# Designing a minibinder against Xanthomonas VirK

The target is the VirK protein from Xanthomonas, or possibly one domain of it. The site is mostly loops, bordered by short stretches of helix and strand, and the binder is a helical miniprotein of 73 residues.

Target sequence: MKHAHYRAIAFVMLSHIAVAADARDTLSALASATPLQATYADETPRGLSQVVLGRQRIVFGNANVELVTRYQGTLKTHPRADEDFFSNTMDGADLYSVTNRNDEGFRKLGSSHIRSVALLRETDAQGAASLVLCLSDYEDLNHYFYKDRTFTTCTRFSLGKGALALPHEPGASVR

Starting design: MEEVRRLLRTLSSEEVKEFLRSVKERIKRLRLRLAEGVNADEVERALNEAMDTYRVAADYYYQRVYLPEQARR

Here is the predicted structure of the unmutated complex.
Amino acid sequence: MKHAHYRAIAFVMLSHIAVAADARDTLSALASATPLQATYADETPRGLSQVVLGRQRIVFGNANVELVTRYQGTLKTHPRADEDFFSNTMDGADLYSVTNRNDEGFRKLGSSHIRSVALLRETDAQGAASLVLCLSDYEDLNHYFYKDRTFTTCTRFSLGKGALALPHEPGASVR
Amino acid sequence: MEEVRRLLRTLSSEEVKEFLRSVKERIKRLRLRLAEGVNADEVERALNEAMDTYRVAADYYYQRVYLPEQARR
């Protein structure tokens, strides 16, 4: 409790220090050799269930498919967005173009025509952090989210559960 | 795609919304099936056709249903 409060303050201060290096985008912030696992693995096709994030790439390890990415900006809510057909649930998502082509590999991710990715970091009511990763066939990312009714394949990945371990966790073992 | 446009003109606003939801659900299932890898070529053809249907219907909904309803606000 008290330690979580202090850690949150320190994290915010460190984030401000790093902003000048373009570390604001999600891939730069989360780049790691450690794979992320889909939160709902049993309901997720195996090829989509694990990712490794790089600063300019996303690797789906189980599909052996790489997306080479270029940051394009952060999605902003349009004032007239209709929640029924114009999603603004990705408000604040970082948007990336996919610059490589791999029709056969991309099929394993649900579309041979993948052209963009949206990444949104979320915290649930229990404080667990997750990453929502959505794939899209459209290059025009603002049009895609603003006026577009195009479907994306979205997968949720757990973030840093181990880094946010609850007091009893090493333990489960304490018993 | 004229067949889809002709169908849409016969639907009420609520029926157009329901048509969009049903095609969207089918697309989601087809994307997951494509990722599973079974019958990939047939699944991808069905997916492309469904995506084309959705694109036409979504444009129709936006121009003929959504914009007029917003103008009445």
């Amino acid at each position: 409790m008290k330690h979580a409060h202090y850690r949150a303050i320190a994290f915010v201060m460190l984030s401000h220090i790093a902003v000048a290096a373009d570390a604001r985008d999600t891939l730069s912030a989360l780049a790691s050799a450690t794979p992320l696992q889909a939160t709902y693995a049993d309901e997720t096709p195996r090829g989509l269930s694990q990712v490794v994030l790089g600063r300019q790439r996303i690797v789906f390890g189980n599909a052996n498919v790489e997306l080479v990415t270029r940051y394009q900006g952060t999605l902003k809510t349009h004032p007239r967005a209709d929640e029924d057909f114009f999603s603004n649930t990705m408000d604040g998502a970082d948007l990336y173009s996919v610059t490589n082509r791999n029709d056969e590999g991309f099929r394993k991710l649900g579309s041979s025509h993948i052209r963009s990715v949206a990444l949104l970091r979320e915290t649930d009511a229990q404080g667990a952090a997750s990453l929502v990763l959505c794939l899209s066939d459209y290059e025009d990312l603002n049009h895609y989210f603003y006026k577009d009714r195009t479907f994306t394949t979205c997968t949720r990945f757990s973030l840093g559960k181990g880094a946010l371990a609850l007091p009893h966790e090493p333990g489960a073992s304490v018993r | 795609m004229e067949e889809v446009r002709r169908l849409l003109r016969t639907l009420s606003s609520e029926e157009v919304k329901e048509f969009l939801r049903s095609v969207k659900e089918r697309i989601k299932r087809l994307r997951l099936r494509l990722a599973e890898g079974v019958n990939a070529d047939e699944v991808e053809r069905a997916l492309n056709e469904a995506m084309d249907t959705y694109r036409v219907a979504a444009d129709y909904y936006y121009q003929r249903v959504y914009l007029p309803e917003q103008a009445r606000r």

At the start, binder helices 2 and 3 lie across VirK's aromatic F85, F86 and F151, reach its P45, and form salt bridges with its R107 and D137. Every structure and verdict here is a prediction model's reading of the interface, with nothing measured in a lab. Each mutant is built on the current lead, meaning the best design so far, and compared with it.

## The helices facing R107 and D137 of VirK

The first mutant, K17L, E25R and L34Y, is a poorer predicted binder. In helix 2, K17 rests on VirK's F85 and L34 on its R107 and G110, while E25 has no regular partner. The mutant cannot be placed reliably, so its contacts are unknown. A tyrosine may be too bulky against the G110 loop, but that is a guess, and the starting design stays.

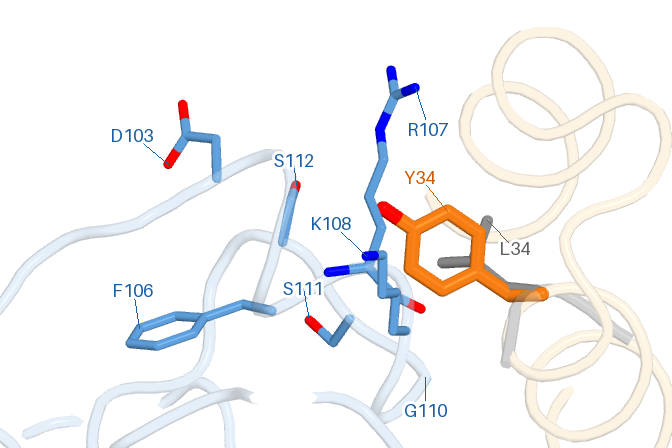
L34Y laid onto the earlier pose near VirK's R107 and G110, with the old side chain gray, the new one orange and target residues blue. Only one of the repeated predictions is pictured each time, with dashes for its possible hydrogen bonds; the discussion ignores those that don't recur across predictions.

With R31T, E44Y and Y54D, the modelled interface deteriorates. Binder R31 in helix 2 pairs with VirK's D137. In helix 3, E44 bridges to the target's R107 and hydrogen bonds to its S112, and Y54 lies on its F151. The mutations remove complementary charges and swap a ring for an acid all at once. No dependable pose emerges, and none is kept.

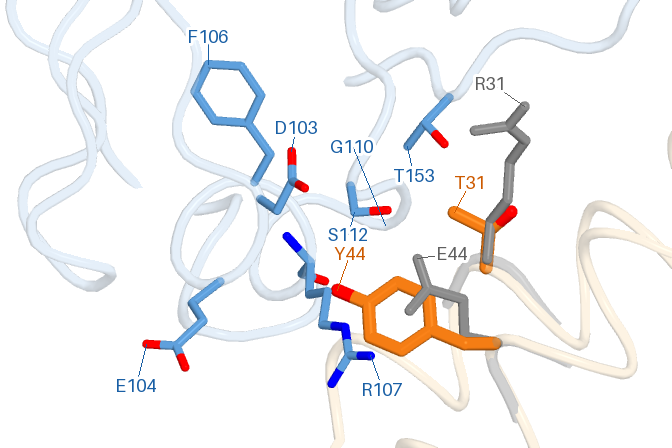
E44Y and R31T overlaid on the earlier pose, with VirK's R107, S112 and T153.

R31M, M51K and A58W together are predicted to boost binding greatly. M31 gives up the salt bridge to VirK's D137 and settles against its G110, T152 and T153. In helix 3, M51 only grazed that aspartate, whereas K51 bridges to it and hydrogen bonds to the target's S111. A58 had no consistent contact, but W58 reaches VirK's F86, Y146 and R149. Binder R55 also gains a hydrogen bond to the target's Y138, and Y62 meets its Y146.

In effect, the positive charge serving D137 moves to the other helix, leaving position 31 free for nonpolar packing. That is a plausible explanation, though the credit cannot be divided. This mutant becomes the current lead.

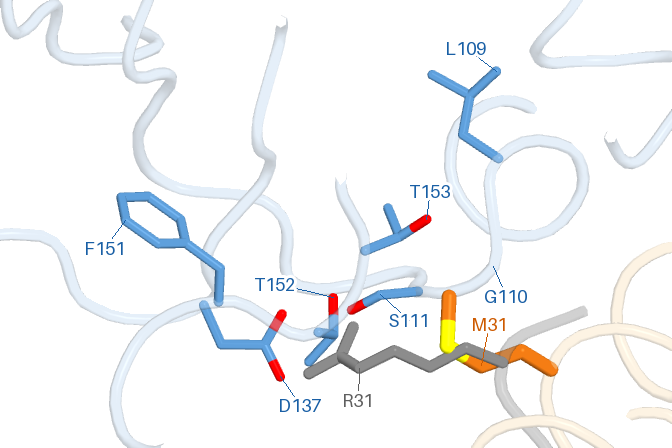
R31M beside VirK's G110, D137, T152 and T153.

The mutant carrying L34A, A35R and Y54V is much less likely to bind, by the model. In the lead, L34 covers VirK's R107 and G110, A35 sits against its K108, and Y54 brushes its D148 and R149. Two side chains shrink, while an arginine arrives beside a target lysine. Lost packing or charge repulsion could be responsible, but there is no trustworthy pose to check.

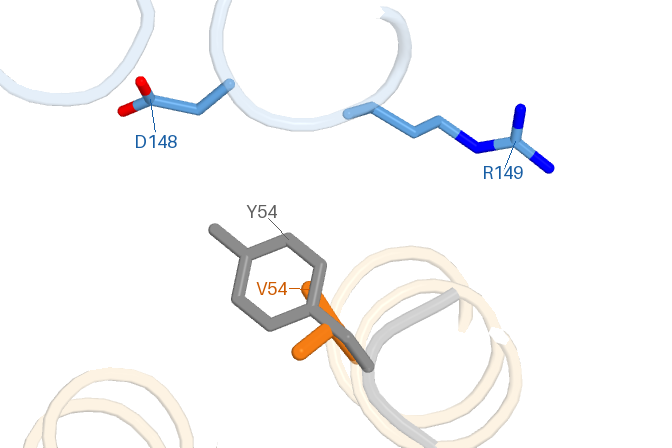
Y54V superimposed on the earlier pose, next to VirK's D148 and R149.

## Around VirK's Y146 to F151 loop

W58Q alone is predicted to diminish binding. The glutamine hydrogen bonds to VirK's T150, but the tryptophan's packing on F86, Y146 and R149 of the target disappears, as does the bond from binder R55 to target Y138. In this pose, a small polar contact apparently does not repay the loss of a broad ring. W58 stays.

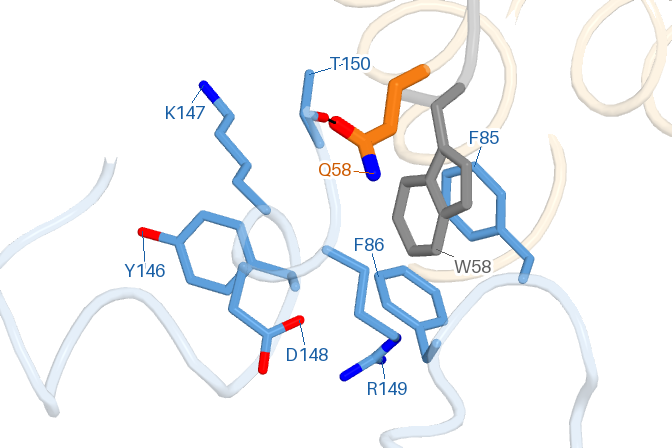
W58Q among VirK's F86, Y146, R149 and T150.

K24R, in helix 2, gives a better predicted binder. The lysine hydrogen bonded to the backbone of VirK's D148, and the arginine instead lies against its T150. The neighbors adjust too: binder R21 bridges to target D84, M31 reaches target F151, and Y54 hydrogen bonds to target T150. Meanwhile W58 leaves VirK's Y146 and R149, and R55 lets go of its Y138. The charge is unchanged, so the gain may come from the broader, flatter guanidinium group and the reseating around it. R24 joins the current lead.

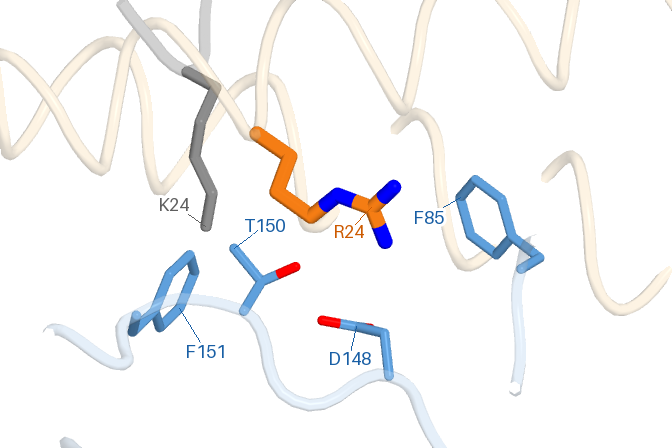
K24R near VirK's F85, D148, T150 and F151.

Y54W leaves predicted binding about the same. The tyrosine hydrogen bonds to VirK's D148 and T150 and packs against both, as well as F151. Tryptophan drops those bonds and lies on the target's F85 and F151. Aromatic contact seems to offset the lost polar contacts, and the lead keeps its tyrosine.

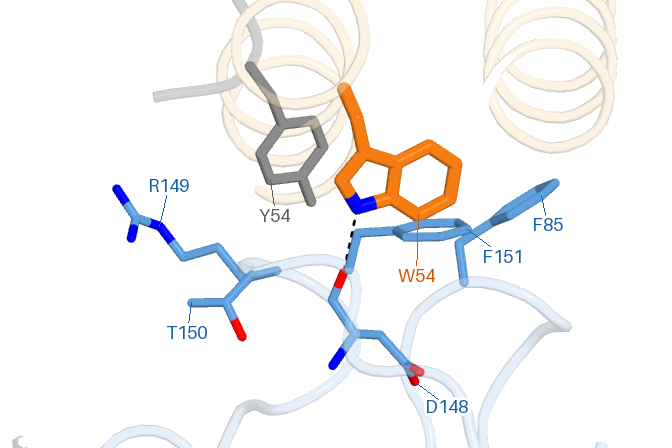
Y54W with VirK's F85, D148, T150 and F151.

The modelled interface deteriorates with W58F. Phenylalanine retains the tryptophan's contacts with VirK's K147 and D148 and adds F86. Binder D59 gains a salt bridge to target K147 and Y61 touches target F86, while M31 slips off target F151. The contacts do not readily explain the decline, and the mutation is dropped.

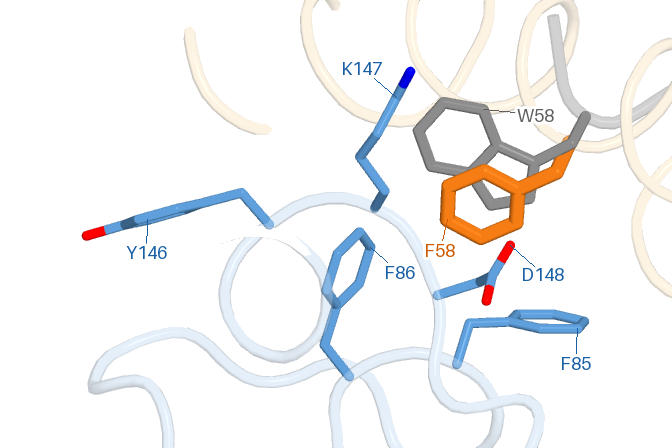
W58F alongside VirK's F86, K147 and D148.

## Across the binding face

L34Y, K51R and Y61F make a far poorer predicted binder, with no settled pose. In the lead, L34 lies on VirK's R107 and G110, K51 engages its S111, D137 and F151, and Y61 only skims its F86. Arginine preserves the charge at 51 but changes its shape and reach. Since L34Y also appeared in an earlier mutant that could not be placed, it is a suspect, though neither case isolates it.

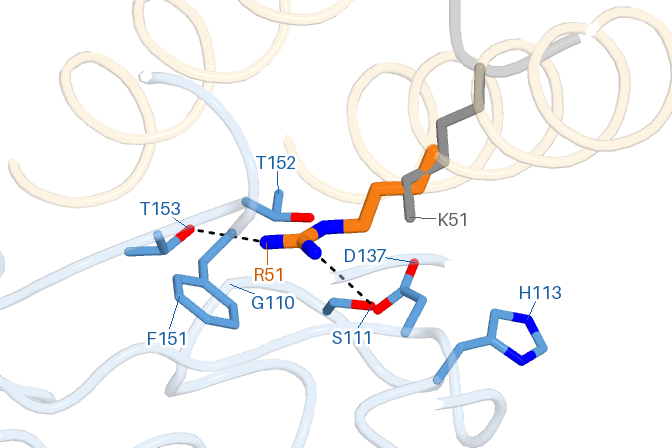
K51R beside VirK's S111, D137 and F151.

Combining Y54V, W58H and R73H is predicted to diminish binding sharply. V54 loses the tyrosine's whole hold on VirK's D148, T150 and F151, and H58 moves from the target's K147 and D148 to its F85 and Y146. In the binder's terminal loop, H73 gives up both a salt bridge to target E83 and an unfavorable approach to target R80.

The binder shifts. Its K28 and L32 meet VirK's E43, but its E25 also comes near that like charge, and R21, R24 and I27 lose their contacts with target D84, T150 and F151. Shrinking both central rings may be what unseats it. The lead is unchanged.

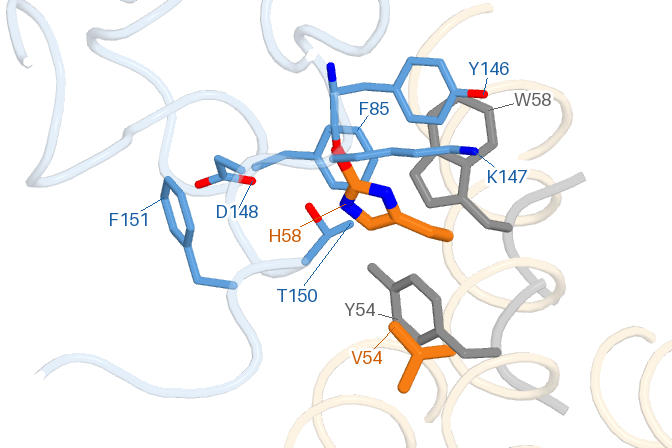
W58H and Y54V with VirK's F85, Y146, D148, T150 and F151.

R24K, E44D and W58A yield a mutant about as likely to bind as the lead, by the model. K24 trades packing on VirK's T150 for a salt bridge to its D148 and contact with its F151. D44 keeps the glutamate's interactions with target R107 and S112, and A58 touches target R149 in place of K147 and D148. The pose moves, bringing binder L32 onto VirK's E43 and T44 and L34 onto its S111, while R21 and E36 leave its D84 and P45. Tryptophan at 58 is therefore dispensable here, perhaps because the new seating compensates. The mutations are not carried forward.

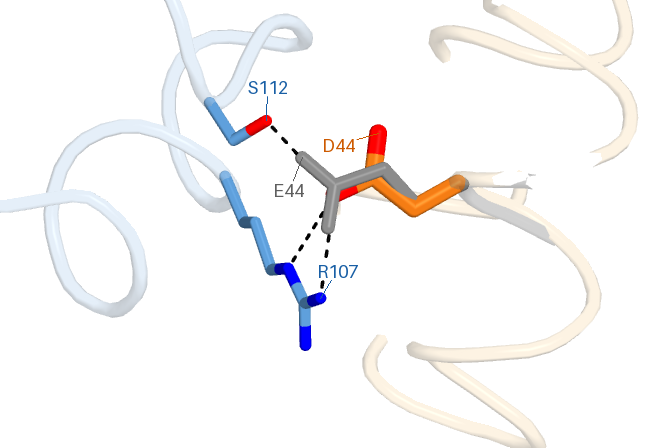
E44D by VirK's R107 and S112, with the old binder laid onto the new pose.

With L34I, A35R and K51M, the modelled interface deteriorates badly, and no convincing pose remains. L34 was against VirK's R107 and G110, and A35 against its P45 and L109. Isoleucine branches closer to the backbone than leucine, arginine needs far more room than alanine, and methionine cannot reproduce K51's bonds to target S111 and D137. Any of these could contribute.

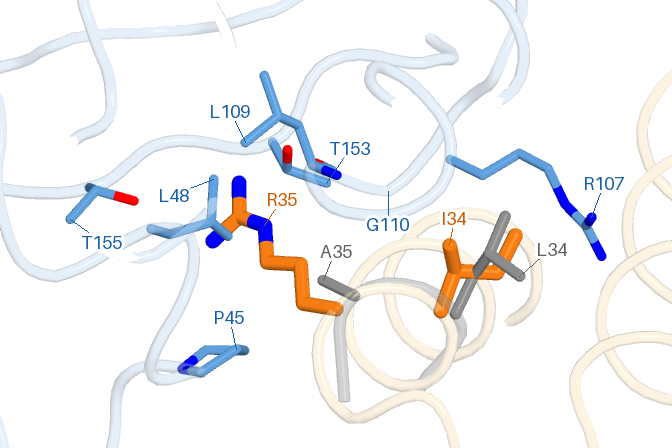
A35R and L34I mapped onto the earlier pose near VirK's P45, R107, L109 and G110.

K17E, L47Q and R73H are predicted to diminish binding. E17 loses the lysine's light touch on VirK's F85, and H73 again lacks the salt bridge to its E83. In helix 3, Q47 turns a glancing contact with target G110 into a hydrogen bond to its backbone. Elsewhere, binder R21, E36 and Y54 lose their hold or packing on target D84, P45 and D148, respectively. An acid at 17 may suit the D84 neighborhood poorly, though this is not tested alone. The lead stands.

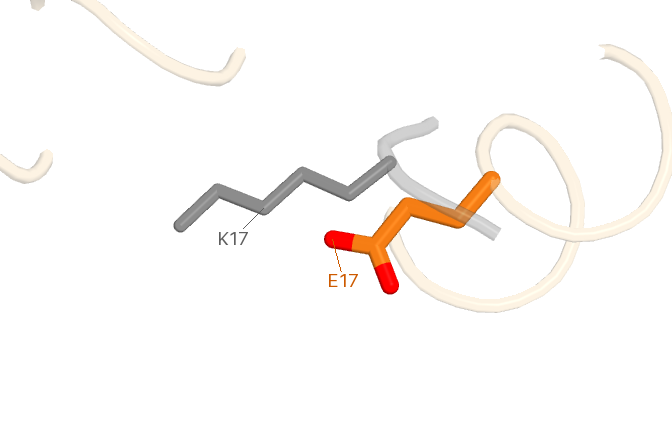
K17E, with no target residue close enough to be drawn.

The A35Y, E44Y and Y54Q mutant is a much poorer predicted binder. It puts a large ring where alanine met VirK's P45 and L109, removes the acid serving its R107 and S112, and takes away the ring on its D148, T150 and F151. The pose is too uncertain to tell which matters most.

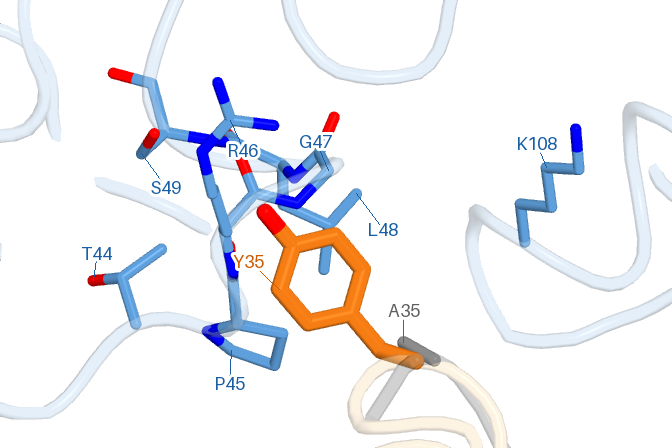
A35Y placed on the earlier pose, near VirK's T44, P45, L48 and K108.

## The flanks at VirK's P45 and R80

The modelled interface improves with L32H, Y54W and Y62E. H32, in helix 2, rests on VirK's P45 just as leucine did. W54 packs on the target's D148, T150 and F151 without the tyrosine's hydrogen bonds. In helix 3, Y62 had no lasting contact, whereas E62 forms a salt bridge with target R80. Binder K17 also picks up target D84. Because Y54W was neutral alone and position 32 keeps its partner, the new charge pairs are an attractive explanation, although unproven. All three mutations enter the current lead.

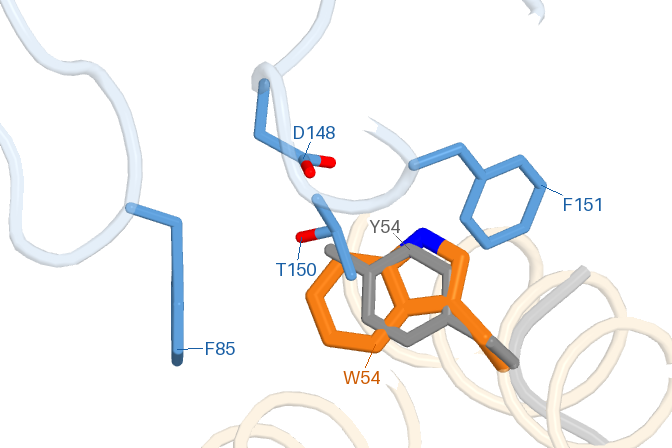
Y54W against VirK's D148, T150 and F151.

R24F, E36I and E44D make the binder far less likely to bind, by the model, and its placement becomes unreliable. In the lead, R24 lies on VirK's F85 and T150 and bridges to its D148, E36 touches its P45, and E44 holds its R107 and S112. E44D was tolerated in an earlier combination, so suspicion leans toward the other two, especially the loss of the charge at 24.

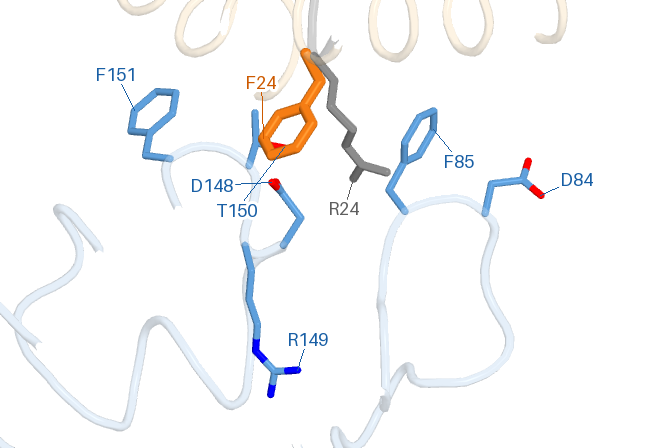
R24F laid onto the earlier pose by VirK's F85, D148 and T150.

## The whole interface

The best design overall carries K24R, R31M, L32H, M51K, Y54W, A58W and Y62E. It is a far better predicted binder than the start, with a confidently modelled interface.

Final design: MEEVRRLLRTLSSEEVKEFLRSVRERIKRLMHRLAEGVNADEVERALNEAKDTWRVAWDYYEQRVYLPEQARR

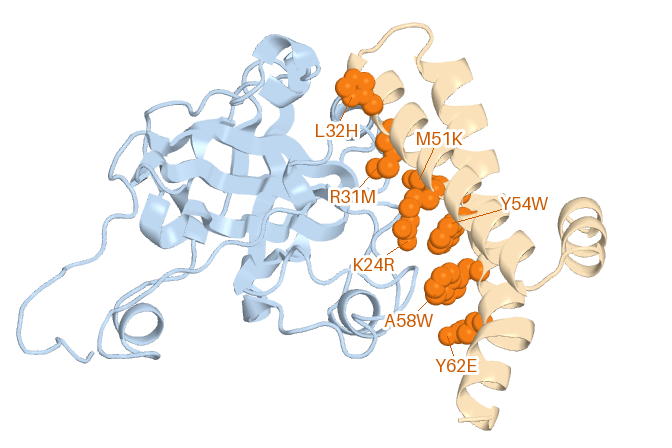
The final complex, with VirK pale blue, the binder pale orange and the side chains that differ from the start as orange spheres.

The predictions favor nonpolar packing over VirK's F85, F86 and T150 to T153. Binder L20 and Y61 cover F85, I27 and M31 cover F151 and its neighbors, and position 54 suits tyrosine or tryptophan. At 58, tryptophan beats glutamine and phenylalanine as single swaps, although alanine is tolerated in a shifted combination mutant.

Around that packing, the model favors matched charges. Basic binder residues at 17 and 21 face VirK's D84, arginine at 24 faces D148, and lysine at 51 faces D137 and S111. Acids at binder positions 41 and 44 meet the target's R107, and glutamate at 62 meets its R80.

The predictions also favor keeping binder L34 against VirK's R107 and G110, and the small A35 against its P45. They argue against replacing L34, enlarging A35, putting tyrosine at 44 or removing the ring at 54. Those warnings all come from combined mutations, so each is less certain than a single swap would make it.